Design review of an antibody Fv against an asterid PABC domain-containing protein

Target, a PABC domain-containing protein from asterids: MLGENLYPLVDELEHENAAKVTGMLLEMDQTEVLHLLESPDALKSKVSEAMEVLKNVQQQANSSSTTAQLGALSLKDTLVS

Starting Fv, with each chain numbered sequentially: VH: EVQLQESGPSLVKPSQTLSLTCSVTGDSILFYLWSWIRKFPGNKLEYMGYISYLGRTNYHPSLKSRISITRDTSKNQYYLQLNSVTTEDTATYYCARIFDNYWGQGTSVTVSS VL: DIVLTQSPATLSVTPGDSVSLSCRASQSVGNYLHWYQQKSHESPRLLIKYANQRASGIPSRFSGSGSGTDFTLSINSVETEDFGMYFCQQGYSDLLTFGGGTKLEIK

Backbone model:
């Protein structure tokens, strides 16, 4: 189960947000997730990208929940591409 | 602190649809994976399935024909529907966040005529 | 489905005893096996993740061992708050499954 492999690695890099970031990364294609499991540098980079998205969504959420939902929906385009 | 709370009927008649709500407070449901688990009389636990924040679902094969897990991000809630229930669906139902193991308190559901 | 068989079904002990609970998988699950405690009227609480790692806030008297198909939860010097149900759960397959549980009760 890819999430069970991925979560401990994300937890080492980003303990406070490990479950959230793992959920974000699991939206990627399975092939991309498998690449992250094999490459520590790729994983670190992708976790940093996910954390930037969370920061941006949090800043937008301070203004409205609708804006936070739209930011979260665009996450797939950012991480998947 | 994140809190999960199950709600719904405690009694459902056979052949009806069981509908439960998990209300989440203290954190947004965005990004996480969200699950339903049930505990039968006799202390047997069954993992029913989960939903991702983008709406992808994974269901227990024995339930695929009758289960639906959905979410409403604007209400910070996710839901269980189980169609065509029988007395064998009598259980305590839990909602839970995957990986970091936050669980609701559970809600007891009896299926009886 | 991956079947997890827990033994014994019931274990009666006196506080201060040391005990071991067994979980056997019908096929290898690597180290993707987790242990939960459930006390009466409470939700399950994660004790051990990935066979041998204590979850946050879990006392050191709890430890896990094993890999593949045979796993053990050990409780060194049982305390009165430890009585209740213990479940193993595998995360290896897409279909997550639980063991049947072991009841730890006061003698």

All structures and binding changes described here came from computational prediction, and none was measured.

The first step was light G91->S in CDR-L3, where the glycine only grazed target M1 and E4. Checked in silico, it looked like a downgrade from the template, the best design so far. The serine gained a backbone hydrogen bond with M1 and rested against E4, but light H34 lost its hydrogen bond to E4. A side chain here probably disturbed how that glutamate was held.

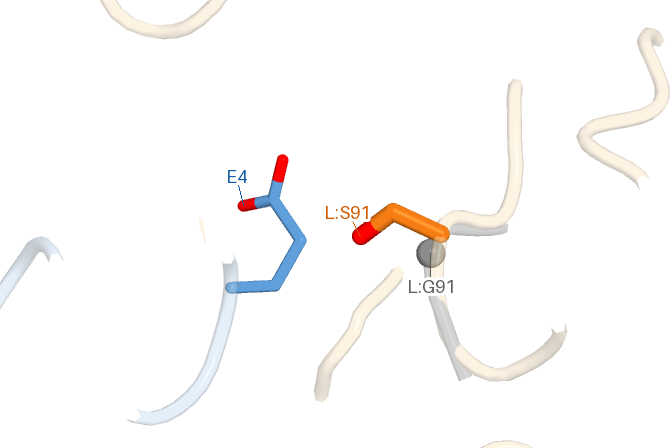
Light G91->S beside target E4, with the old residue in gray, the new one in orange and the target in blue. These views use one predicted model apiece and draw its polar contacts as dashes; the text counts only contacts that most of the models share.

Next came heavy S52->N, heavy D100->V and light G91->Y together. The serine had hydrogen-bonded to target E27, the aspartate had touched target A19, and the glycine had lain near target M1 and E4. The binder bearing all three was predicted to underperform the template badly. It could not be placed reliably on the target, and no single replacement could be blamed.

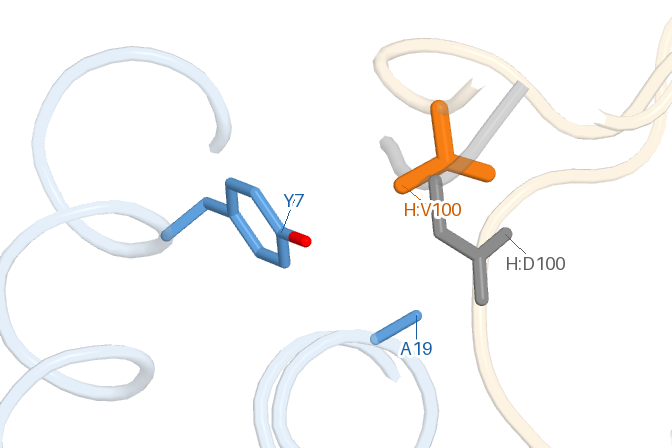
Heavy D100->V near target Y7 and A19, overlaid on the template's pose.

Heavy L33->Y changed a CDR-H1 leucine that lay against target G23 and L26. Introducing it sharply decreased predicted affinity. The tyrosine kept both contacts and reached M1, while heavy F99 lost touch with target A19. The ring may have shifted its neighbors without earning a hydrogen bond in return, though the contacts hardly explained so large a drop.

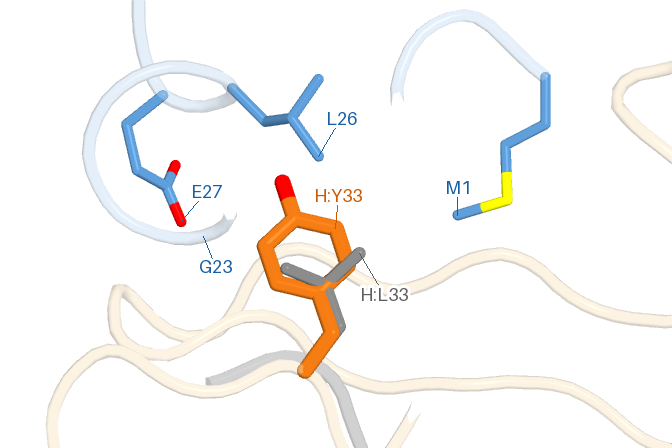
Heavy L33->Y with target M1, G23, L26 and E27.

Light G91->D returned to the glycine beside target M1 and E4. Compared with the template, it produced much looser predicted binding. No dependable binding mode emerged. A carboxylate so close to E4 would plausibly repel it, in addition to any crowding.

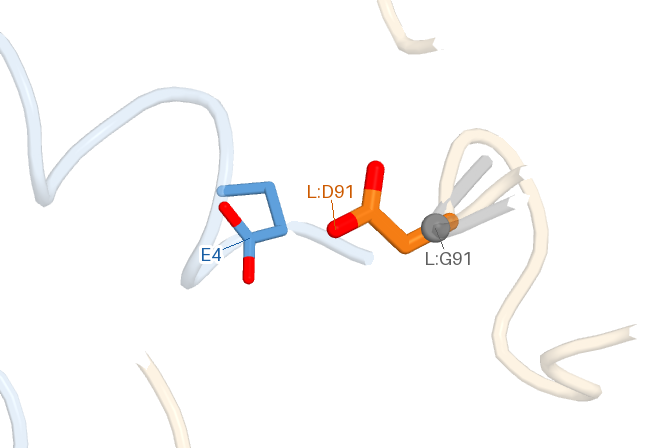
Light G91->D beside target E4.

The following step combined heavy Y53->M, heavy L54->Q and light D94->W. Heavy Y53 had touched target A72 and L75 and hydrogen-bonded to the A72 backbone. Heavy L54 had touched target E27 and K76, bonding to E27 through its own backbone, and light D94 had brushed target M1. The set pushed predicted binding steeply downward. The glutamine and tryptophan reproduced the old contacts. The methionine added contacts with M24 and E27, including a backbone bond to the latter, but lost the bond to A72, and heavy F31 came away from target L75. Those losses may have mattered, but the replacements were not separated.

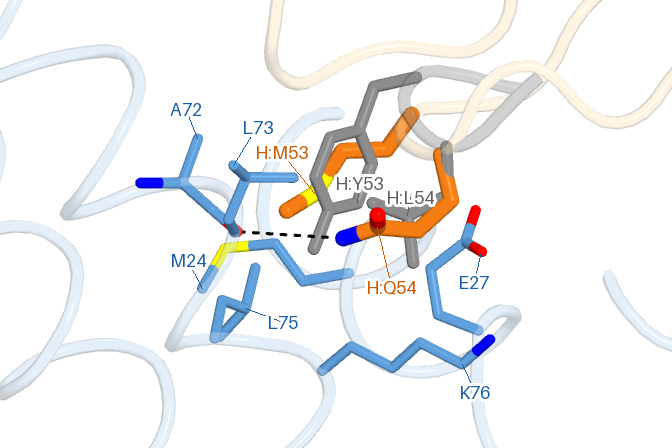
Heavy Y53->M and L54->Q with target M24, E27, A72, L73, L75 and K76.

Light G91->N put an amide where the glycine had skirted target M1 and E4. In silico, it looked like a major downgrade. The asparagine hydrogen-bonded to E4 and the M1 backbone, and heavy L30 and F99 gained contacts with target A68 and E4, respectively. Yet light H34 again lost its bond to E4, suggesting that the new contacts were a poor substitute for the original arrangement.

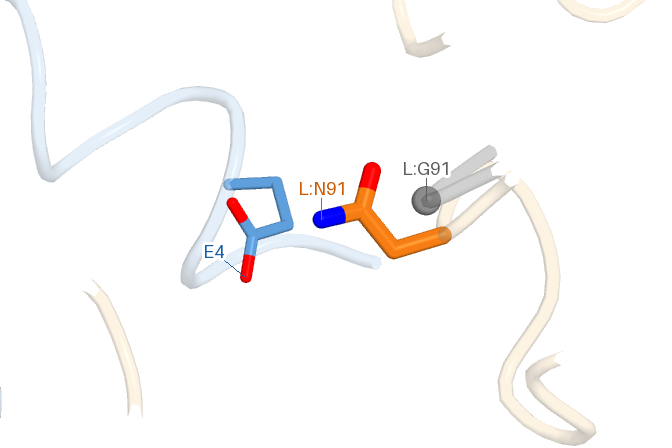
Light G91->N beside target E4.

Heavy Y53->L replaced the CDR-H2 tyrosine that touched target A72 and L75 and bonded to the A72 backbone. This variant fell far behind the template in the prediction. The leucine met G23, M24, E27 and L75 and bonded to E27 through its backbone, but it left A72. Heavy F31 lost target L75, and heavy F99 and D100 both lost target A19. The tyrosine seemed to help seat more than its own loop.

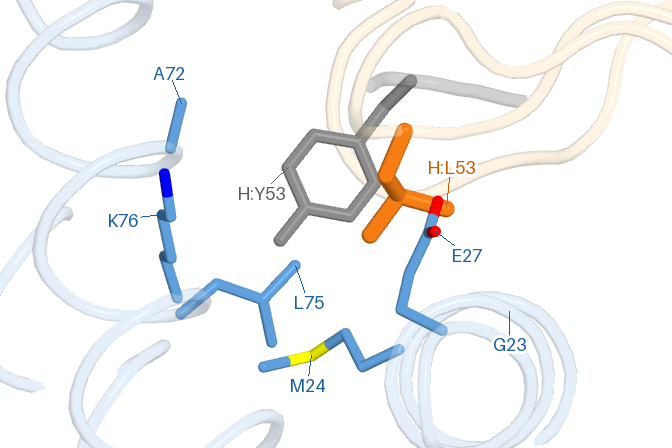
Heavy Y53->L with target G23, M24, E27, A72, L75 and K76.

Heavy Y32->E exchanged the ring covering target A19 and K20 for an acid. Introducing it greatly reduced expected affinity. The model found no convincing placement for the binder. Although a glutamate could in principle pair with K20, this spot probably needed a broad surface against the alanine and the lysine's hydrocarbon stem.

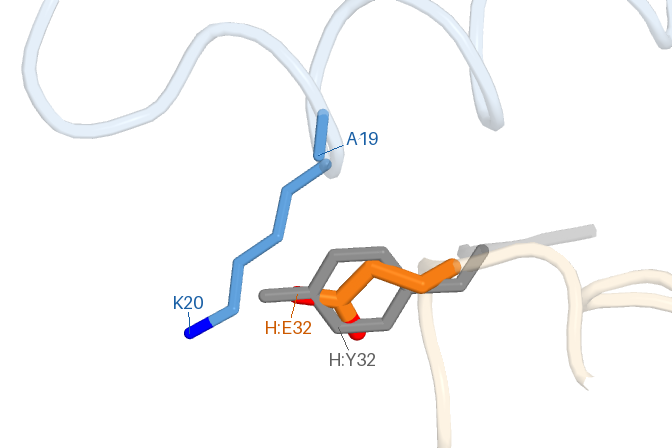
Heavy Y32->E with target A19 and K20.

Heavy L33->R, R56->I and D100->Q then went in together. The old residues had, respectively, lain against target G23 and L26, hydrogen-bonded to the L26 backbone, and touched target A19. Relative to the template, the trio gave far looser computed binding. The modelled complex was too uncertain to read. Placing a charge on a nonpolar patch and removing a hydrogen-bond donor were both plausible causes.

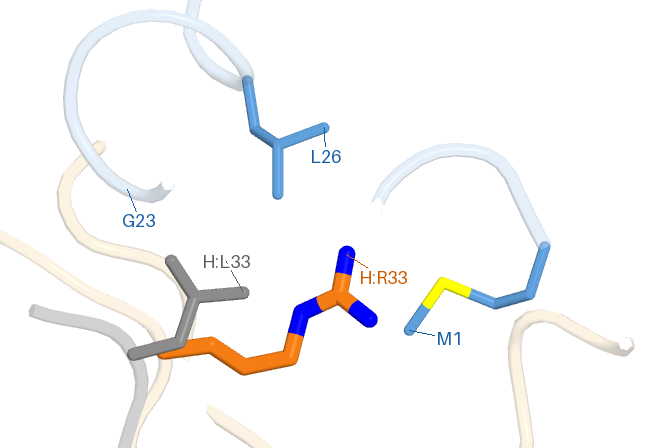
Heavy L33->R near target M1, G23 and L26, overlaid on the template's pose.

Heavy F99->Y added a hydroxyl to the CDR-H3 ring nestled among target G3, Y7, A19, T22 and L26. It moved predicted binding downward. The tyrosine retained G3, Y7 and T22 but lost A19 and L26, while heavy L33 slipped from target G23 and heavy Y53 from target L75. The pocket apparently had little tolerance for a polar tip.

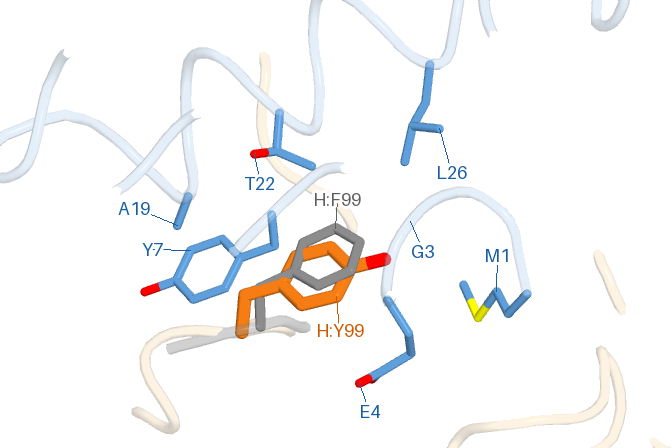
Heavy F99->Y among target M1, G3, E4, Y7, A19, T22 and L26.

Another step joined heavy F31->V, heavy D100->M and light Y32->R. The phenylalanine had spanned target K20, M24, L54, V57, A72 and L75, the aspartate had met target A19, and the tyrosine had touched target E4 and N5, hydrogen-bonding to N5. The computational check showed a severe downgrade. No trustworthy arrangement of the complex was found. Shrinking the well-connected phenylalanine was a natural suspect, but it was not tested alone.

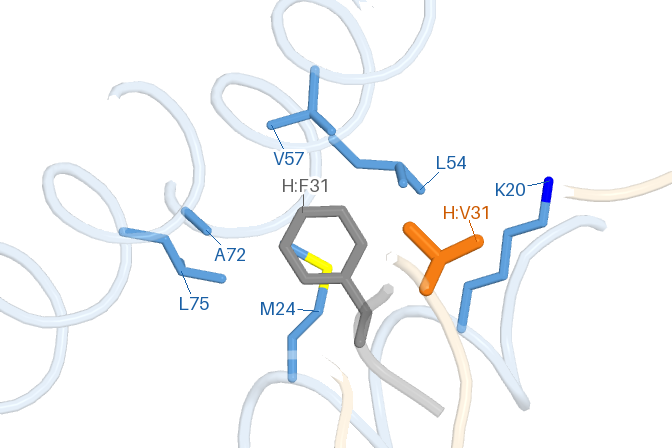
Heavy F31->V with target K20, M24, L54, V57, A72 and L75.

Heavy S52->I replaced the CDR-H2 serine that hydrogen-bonded to target E27. The resulting binder was predicted to underperform the template. The isoleucine still touched E27 but could not donate a side-chain hydrogen bond, which likely left the carboxylate less well satisfied. Heavy Y53 also lost target L75, and heavy F99 lost target A19.

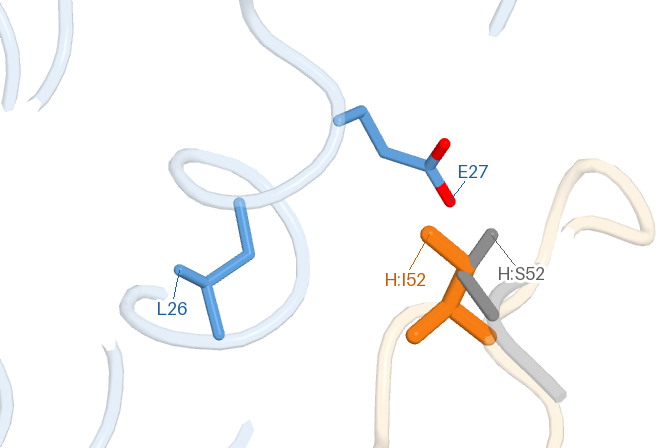
Heavy S52->I with target L26 and E27.

Light Y32->I changed the CDR-L1 tyrosine that rested on target E4 and N5 and hydrogen-bonded to N5. Introducing it increased predicted affinity, and this design became the template. The isoleucine touched only E4, so the bond to N5 was evidently dispensable. The contacts did not explain the gain, though a smaller side chain may have let the light chain settle more comfortably.

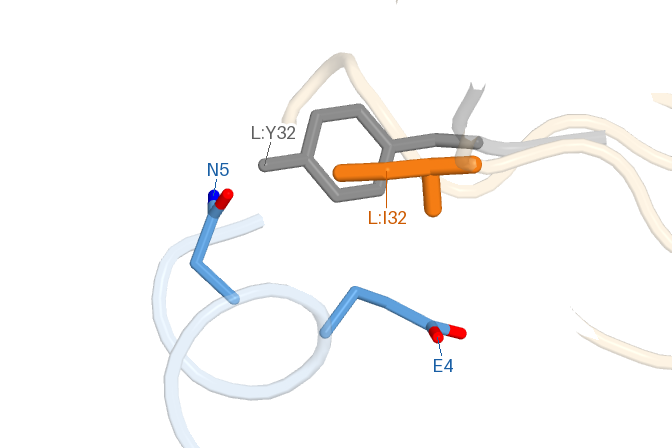
Light Y32->I with target E4 and N5.

On the new template, heavy F31->T, heavy S52->R and light Y92->M were combined. Heavy F31 had covered the patch around target K20, M24, L54 and V57, heavy S52 had bonded to target E27, and light Y92 had shared a backbone hydrogen bond with target M1. The combination produced much weaker modelled binding. The threonine reached only K20, and the arginine scarcely met E27 despite its opposite charge, whereas the methionine preserved the backbone bond. The two heavy-chain replacements therefore seemed the likelier culprits.

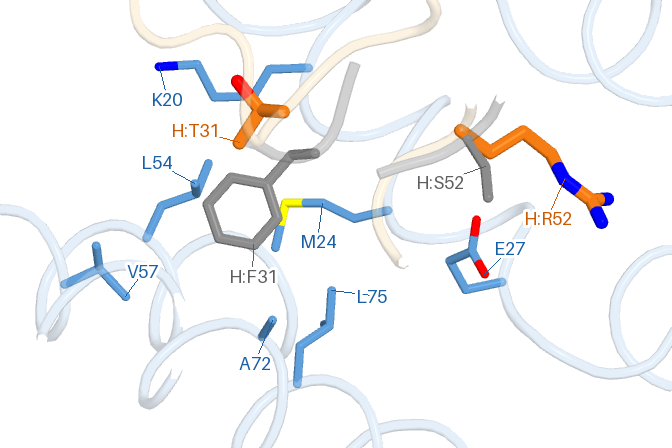
Heavy F31->T and S52->R with target K20, M24, E27, L54, V57, A72 and L75.

Light G91->T revisited the glycine, which in this template had its own backbone hydrogen bond with target M1. The replacement pushed expected binding down. The threonine kept that bond and added one to E4, which heavy F99 now also touched. As with serine and asparagine, however, light H34 lost its bond to E4, reinforcing the inference that this position was best left without a side chain.

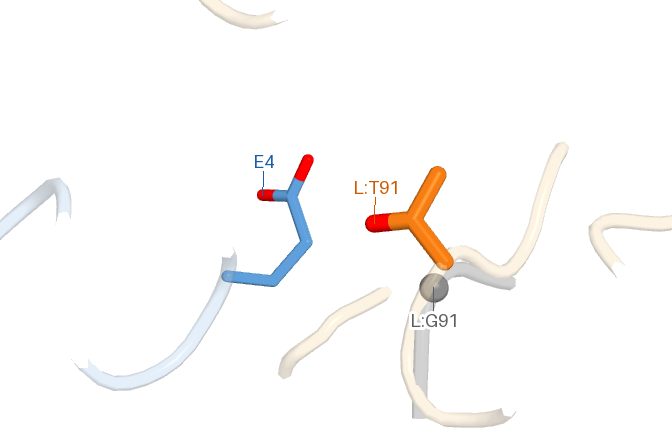
Light G91->T beside target E4.

Heavy L30->E put an acid in place of a CDR-H1 leucine that touched target A72. Checked in silico, it looked like a large downgrade. The glutamate found no lasting partner on the target, although heavy F99 gained contact with target E4. Losing a nonpolar contact may have contributed, but hardly accounted for the size of the fall.

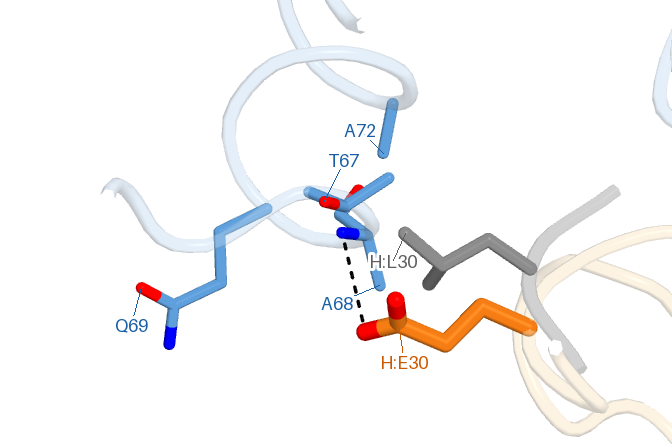
Heavy L30->E near target T67, A68, Q69 and A72.

Heavy L30->E was then tried alongside heavy L33->W and I98->M. The old residues had touched, in turn, target A72, target G23 and L26, and target M1. The binder bearing these replacements outperformed the template in the prediction and took its place, with all three carried forward. The tryptophan covered M1, G23 and L26 and hydrogen-bonded to the G23 backbone. The methionine stayed against M1, the glutamate only skimmed K20, and light S93 lost a backbone bond with M1. The indole NH offered a plausible explanation, since tyrosine had made no such bond, but neither heavy L33->W nor I98->M was isolated. Given its result alone, heavy L30->E may simply have been tolerated here.

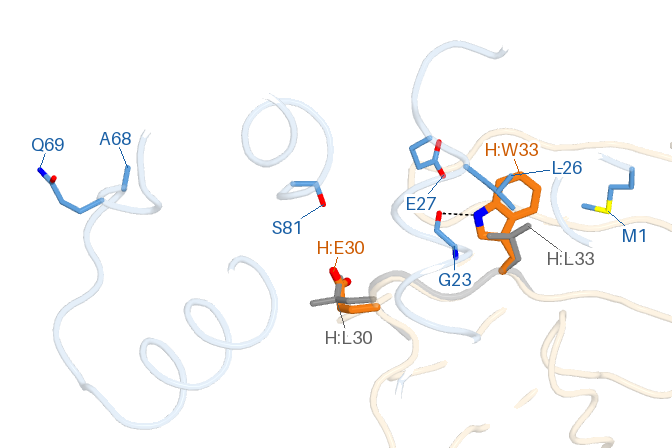
Heavy L33->W and L30->E with target M1, G23, L26, E27, A68, Q69 and S81.

Light L96->Y enlarged a CDR-L3 leucine that made only glancing contact with target M1 and E4. Introducing it left predicted affinity essentially unchanged, and it was not kept. The tyrosine lay against both residues and hydrogen-bonded to E4, while heavy D100 gained contact with target Y7. The extra bond may only have repaid the cost of displacing water from the glutamate.

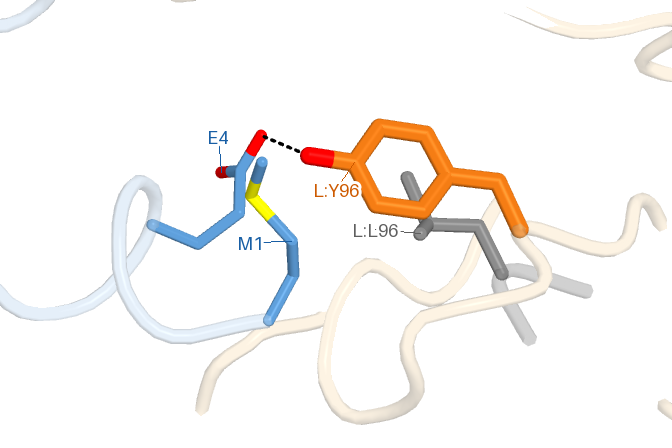
Light L96->Y with target M1 and E4.

The best design overall carried light Y32->I with heavy L30->E, L33->W and I98->M. It was predicted to bind far better than the starting Fv, with a confidently modelled interface.

Final Fv: VH: EVQLQESGPSLVKPSQTLSLTCSVTGDSIEFYWWSWIRKFPGNKLEYMGYISYLGRTNYHPSLKSRISITRDTSKNQYYLQLNSVTTEDTATYYCARMFDNYWGQGTSVTVSS VL: DIVLTQSPATLSVTPGDSVSLSCRASQSVGNILHWYQQKSHESPRLLIKYANQRASGIPSRFSGSGSGTDFTLSINSVETEDFGMYFCQQGYSDLLTFGGGTKLEIK

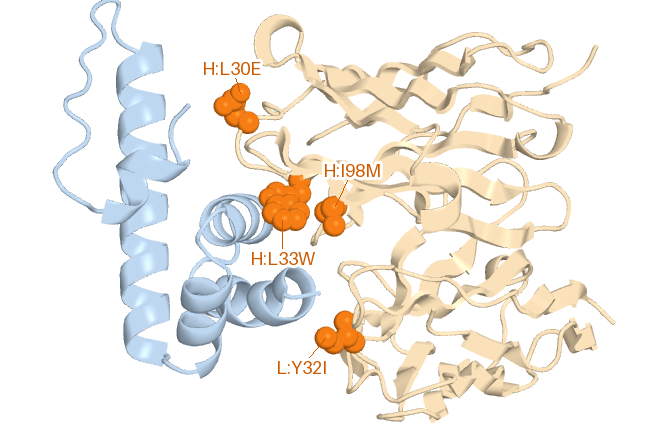
The final complex, with the target in pale blue, the binder in pale orange and side chains that differ from the start as orange spheres.

Taken together, the predictions favored aromatic cover for the target's helical surface from A19 to L26. That meant phenylalanine at heavy 31 against K20, M24, L54 and V57, tyrosine at heavy 32 over A19 and K20, and phenylalanine at heavy 99 among M1, G3, Y7, T22 and L26. At heavy 33, tryptophan bonded to the G23 backbone in the best combination, with heavy M98 against M1. Tyrosine was preferred at heavy 53, although it ended up against E27 and no longer touched A72.

The favored designs also gave the target's charges specific partners. K20 paired with heavy D27. E27 was held by a small hydroxyl at heavy 52, the backbone of heavy 53 and 54, and a salt bridge from heavy R56. E4 bonded to light H34 and Y50, with isoleucine alongside at light 32, while the backbone of light G91 and Y92 held M1.

The predictions argued against any of the side chains tried at light 91, an acid at heavy 32 or on its own at heavy 30, tyrosine at heavy 33 or 99, and bulk at heavy 52. They repeatedly favored preserving the bond between light H34 and target E4 over adding new contacts that displaced it.